# Fitting a minibinder to a bacterial PIN domain nuclease

Nonpolar side chains and charged groups lie close together on the largely helical site of this bacterial PIN domain nuclease. A binder has to cover the former without stripping water from the latter and leaving them unpaired. All structures and binding effects described here were computed, not measured.

Target sequence: MGRGGGRENLRGQNRRAHGRAVRILDTDTCIEILRGNRTVIERRAAVLDVVVTTWVTAAELYFGAAVSKAPDGNRTVVDDFLQSTAAIDMDFRAARTFGEIKALLQRRGEMVPDADLLIGAIALARAATLITGNSRHFARMPGLQCEDWIHP

Starting minibinder, 91 residues: MMTLSESFRELSRRLEGVDNIDDIVALLVRAINRDPRLRRLFERNAKKGFSPEKFVDHFRKFLKAAPDEEERNQIIREFVFLLFVIALYSQ

Modelled complex:
Amino acid sequence: MGRGGGRENLRGQNRRAHGRAVRILDTDTCIEILRGNRTVIERRAAVLDVVVTTWVTAAELYFGAAVSKAPDGNRTVVDDFLQSTAAIDMDFRAARTFGEIKALLQRRGEMVPDADLLIGAIALARAATLITGNSRHFARMPGLQCEDWIHP
Amino acid sequence: MMTLSESFRELSRRLEGVDNIDDIVALLVRAINRDPRLRRLFERNAKKGFSPEKFVDHFRKFLKAAPDEEERNQIIREFVFLLFVIALYSQ
């Protein structure tokens, strides 16, 4: 399986799990899939729910490819990954959520990288579970549900 | 000679053109058995609990649960990509 409004382009990709939770892969989880991590891949293959990533993660993956030892080959792997796993955009709700949580964290003197905040805000806006091995970062974002595929 | 990535893109396109779920699964199984890299991968990973049979069972189950062709094709792309990265980085 894989709704949204017209802004997210997920409707055709994610309907195998009608009414099921959406899971969003963070960047590190995507990297572990691309590295052939068997634990993560077996979990990915076993999940019937809709699984997507974000264009924030896609940007980070393309940067990683560009600075790697084999930029062209690694870019092709990222291209292929994004054909197999849809990336969703930040929308109006995610943008609002990002600003509110960033202001909250700043008032508390807590630091979370902007890319992580964007990913978490997208997950919150979609009421999706975030798949991440870095639960400490994301625990700072109120209401965000997390699941860890990297550390069994 | 095709690259590994091109071979898996071609496999995905071939499977997406097939209407019958049992035929889709049979073609994937054939592709696994005919590719020395995938065959070697599954032999190595059997000791670590990764099973080609489980992988194929999940594939079949998810295809049967797909509500339409678009979701079925997405499942195909997902599973073919997982085979690709396993083949690329197998130990």

Each design was compared with its parent, the best design up to that point. Mutations always refer to the binder.

## 1. N45E

N45E left predicted binding about the same. In helix 3, the asparagine had hydrogen-bonded to and rested against target R38. Glutamate could in principle pair with arginine, but it made no lasting contact, suggesting that the original bond was dispensable. The parent stayed.

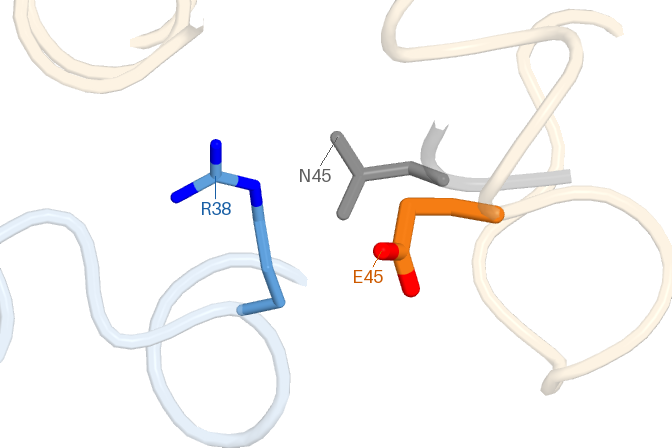
N45E near target R38, with the old side chain gray, the new one orange and target residues blue. Here and below, any dashes link polar atoms that lie close in one sampled model; the discussion ignores those that don't recur across predictions.

## 2. E71V+V85S

E71V+V85S came out behind in the prediction and was dropped. Both positions lie in helix 5, where E71 had grazed target R15 and R16, and V85 had packed against target L34. The variant could not be placed reliably. Losing either a charge or a nonpolar contact might have been responsible.

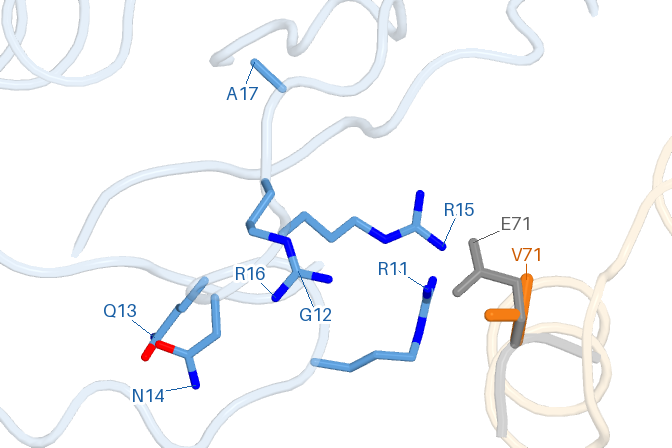
E71V beside target residues R11 through A17.

## 3. A66L

A66L was expected to hurt and was not kept. This loop alanine had only brushed target R16. Leucine may have been too bulky, but with no dependable binding pose, the contacts could not settle the cause.

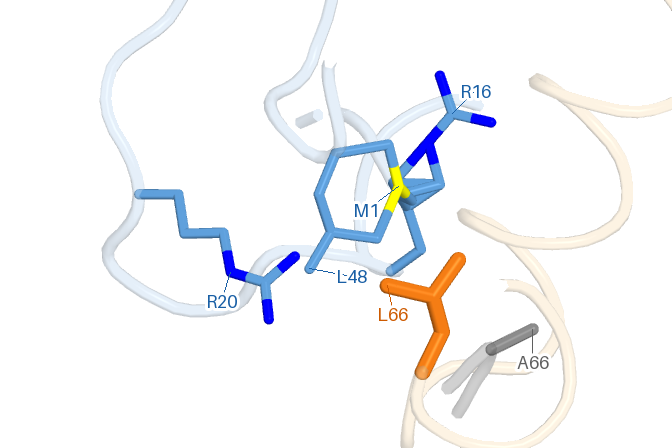
A66L laid onto the parent's pose, with target M1, R16, R20 and L48.

## 4. E78Q

Predicted binding was stronger with E78Q, which became the parent. The helix 5 glutamate had formed a salt bridge with target R44 and touched target S84. Glutamine instead hydrogen-bonded to and packed against R44, while binder V85 lost its contact with target L34. A neutral amide costs less to remove from water than a carboxylate, which may have outweighed the lost charge pairing.

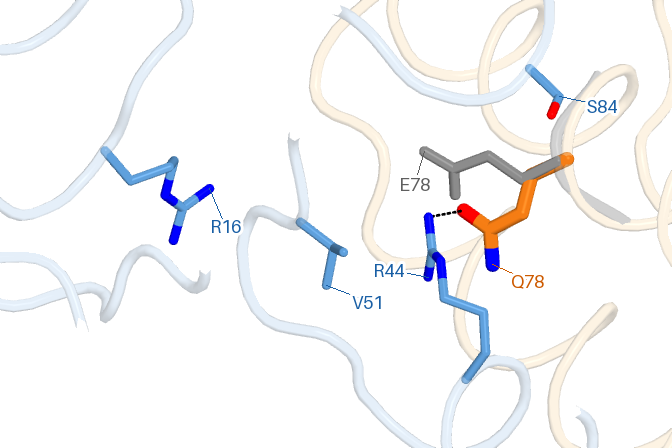
E78Q with target R16, R44, V51 and S84.

## 5. P67K

With P67K, predicted binding was weaker, so the parent stayed. The loop proline had no persistent target contact in this parent, and lysine only skimmed target G5. That difference explained little, although added positive charge near the target's arginine-rich N-terminal stretch may have been unfavorable.

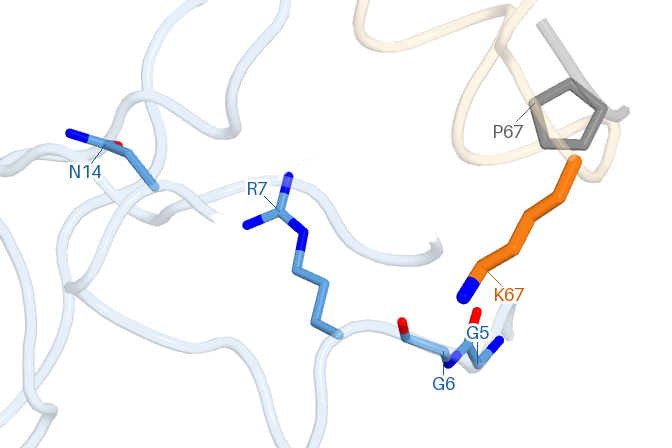
P67K near target G5, G6, R7 and N14.

## 6. S5R

S5R came out behind in the prediction and was set aside. In helix 1, serine had hydrogen-bonded to target D80. Arginine formed a salt bridge with D80 and lay against it and target T76. The added contacts may not have repaid the cost of immobilizing a long, charged side chain.

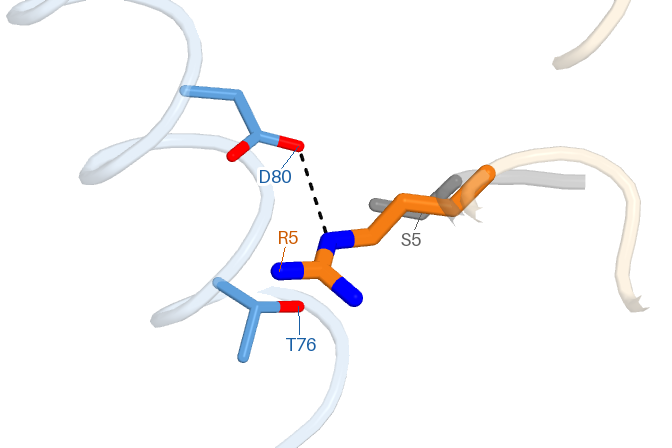
S5R with target T76 and D80.

## 7. N45I

N45I was expected to hurt and was discarded. The asparagine's hydrogen bond and packing with target R38 gave way to an uncertain pose. Since glutamate had been tolerated without that bond, the likelier problem was putting a branched, nonpolar side chain in a polar spot.

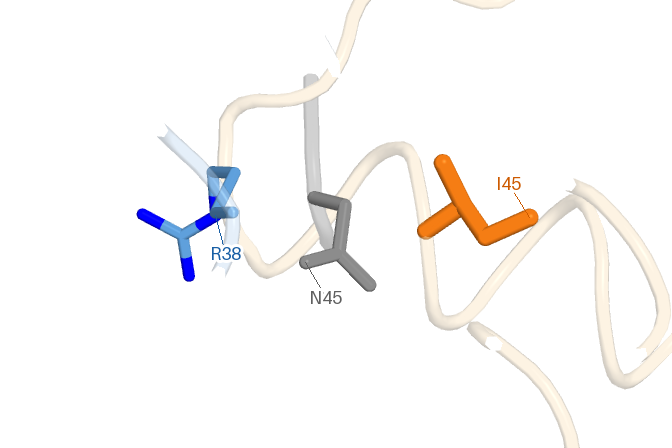
N45I near target R38.

## 8. H58Y+F62A

H58Y+F62A came out far ahead in the prediction and became the parent. In helix 4, tyrosine kept the histidine's packing on target A45 and A46, and added both packing and a hydrogen bond with target E42. F62 had covered target A45 through L48, whereas alanine scarcely reached L48. Binder K54 also gained a salt bridge to target E42. Enlarging one side chain while trimming its neighbor may have seated the helix better, but neither mutation could be credited alone.

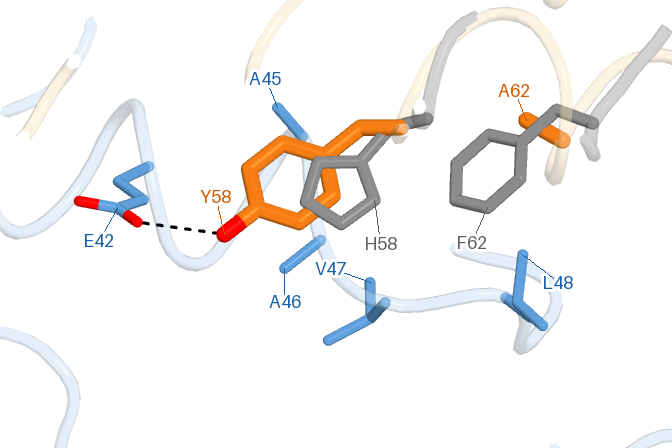
H58Y+F62A with target E42, A45, A46, V47 and L48.

## 9. Y89F

Y89F made no appreciable difference to predicted binding and was not adopted. Near the end of helix 5, phenylalanine retained the tyrosine's packing on target L34 and R35 and added target G36. Binder F50 also picked up target I41. Apparently neither the hydroxyl nor these extra contacts mattered much.

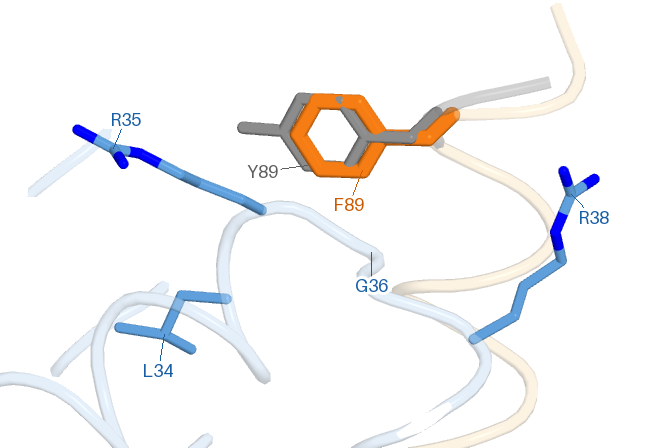
Y89F with target L34, R35, G36 and R38.

## 10. F81L

Predicted binding was much weaker with F81L, and the parent stayed. The helix 5 phenylalanine had spanned target L34, V77, D80, F81 and S84. Leucine lost L34 and V77, and binder F84 also lost hold of target V77. Binder Q78 gained packing and a backbone hydrogen bond at target S84, evidently too little to compensate. The broad ring seemed necessary to fill this largely nonpolar patch.

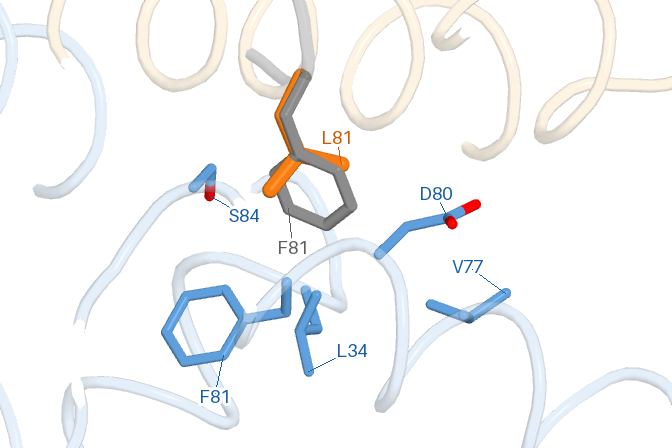
F81L with target L34, V77, D80, F81 and S84.

## 11. Y89H

Y89H was expected to help and was carried forward. Where tyrosine had packed on target L34 and R35, histidine hydrogen-bonded to the L34 backbone and packed on target R35 and G36. Binder F50 again gained target I41. Phenylalanine had produced the same G36 and I41 contacts without benefit, so the backbone hydrogen bond was the most plausible advantage.

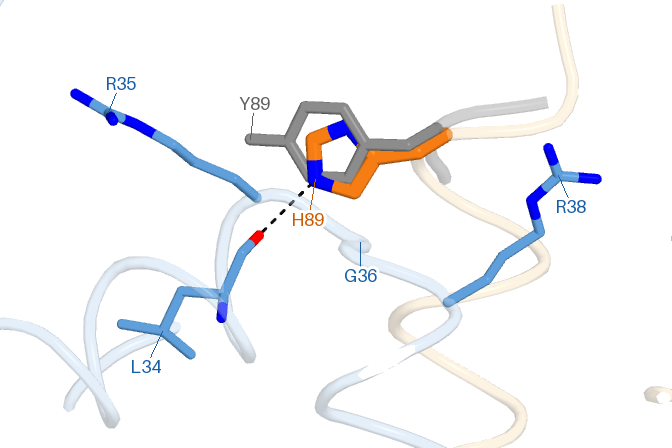
Y89H with target L34, R35, G36 and R38.

## 12. D35E+S51P

D35E+S51P finished level with the parent in the prediction and was not kept. Neither loop position engaged the target steadily before or after, which probably explained the lack of effect.

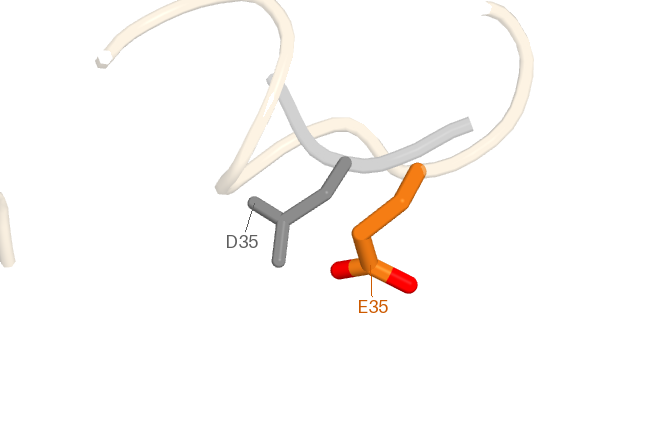
D35E, with no target residue close enough to draw.

## 13. S51P

S51P alone left predicted binding essentially unchanged, and the parent stayed. Like serine, proline made no sustained target contact. Neighboring binder F50 lost its packing on target I41, again suggesting that this contact was minor.

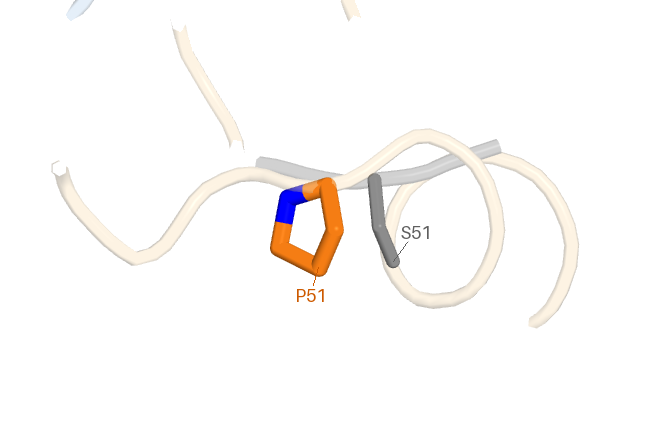
S51P, with no target residue near enough to show.

## 14. Y58F+F81I

Y58F+F81I fell far behind in the prediction and was dropped. Position 58 kept its packing but lost the hydrogen bond to target E42, while binder F55 gained target A45. Isoleucine at position 81 reached only target D80 and S84, giving up target L34, V77 and F81. The resemblance to F81L made the missing ring the main suspect, though this pair could not establish that.

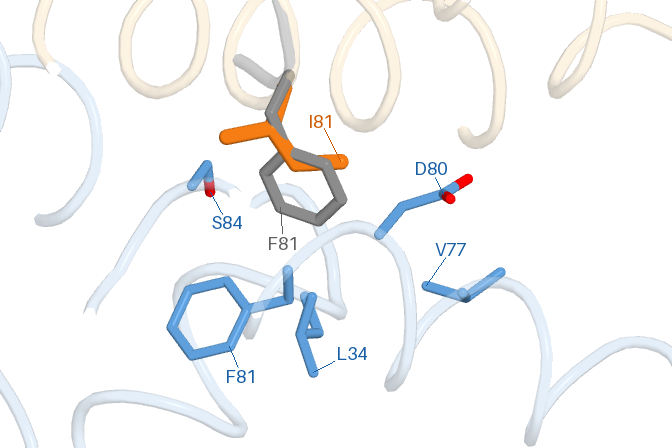
F81I with target L34, V77, D80, F81 and S84.

## 15. P67D+R77L

P67D+R77L was expected neither to help nor to hurt, so the parent stayed. P67, which in this parent rested on target R16, became an aspartate that grazed target H18. In helix 5, leucine kept the arginine's contact with target S84 but lost its packing and backbone hydrogen bond at target Q83. Either the lost contacts were minor or the mutations offset each other.

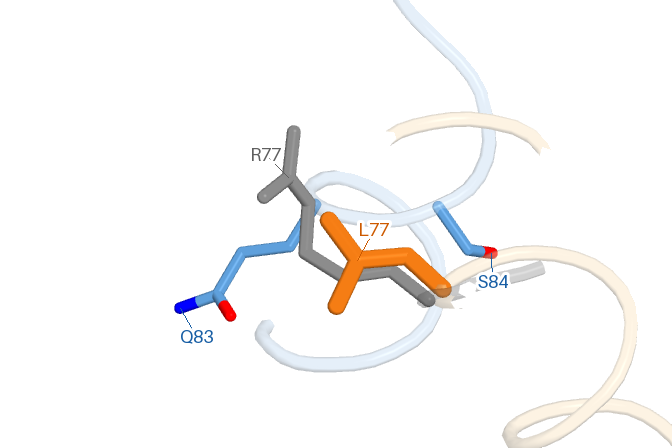
R77L with target Q83 and S84.

## 16. Y58F+K64R

Predicted binding held steady with Y58F+K64R, which was not adopted. Phenylalanine again gave up the hydrogen bond to target E42 while packing on target E42, A45 and A46, and binder F55 gained A45. Position 64, in helix 4, had no stable target contact with either side chain. The tyrosine hydroxyl therefore seemed dispensable, further implicating F81I in design 14.

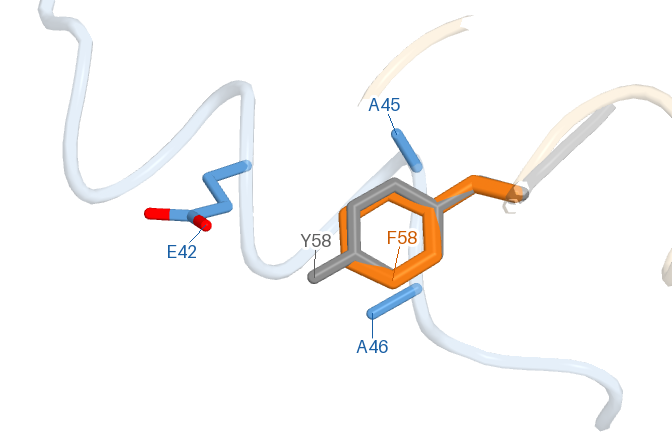
Y58F with target E42, A45 and A46.

## The resulting binder

The best overall was design 11, carrying H58Y+F62A+E78Q+Y89H. Its interface was modelled with confidence, and its predicted binding was far stronger than that of the starting binder.

Final sequence: MMTLSESFRELSRRLEGVDNIDDIVALLVRAINRDPRLRRLFERNAKKGFSPEKFVDYFRKALKAAPDEEERNQIIRQFVFLLFVIALHSQ

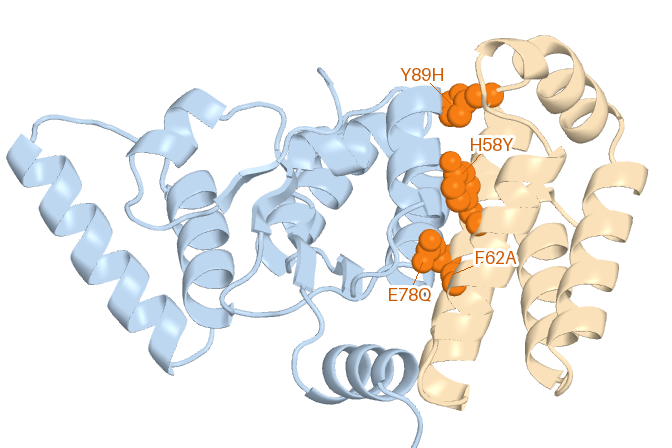
The final complex, with the target pale blue, the binder pale orange and side chains that differ from the start as orange spheres.

## What the target asks of a binder

The predictions favored an interface built around helix 5, with phenylalanine at binder position 81 covering the patch formed by target L34, V77 and F81. Nonpolar binder residues F79, L82, F84, V85 and I86 extended the packing, though none was tested alone. In helix 4, the favored combination was tyrosine or phenylalanine at 58, over target E42, A45 and A46, with alanine at 62.

Among polar contacts, the predictions preferred neutral glutamine at binder position 78 against target R44, histidine at 89 bonding to the target L34 backbone, and serine at 5 beside target D80. Binder position 45 accepted either polar side chain modelled there.

Above all, they argued against replacing binder F81 with a smaller aliphatic residue. They also disfavored arginine at 5, isoleucine at 45, leucine at 66, lysine at 67 and the E71V+V85S pair. A salt bridge or an added contact was not by itself a sign of stronger predicted binding.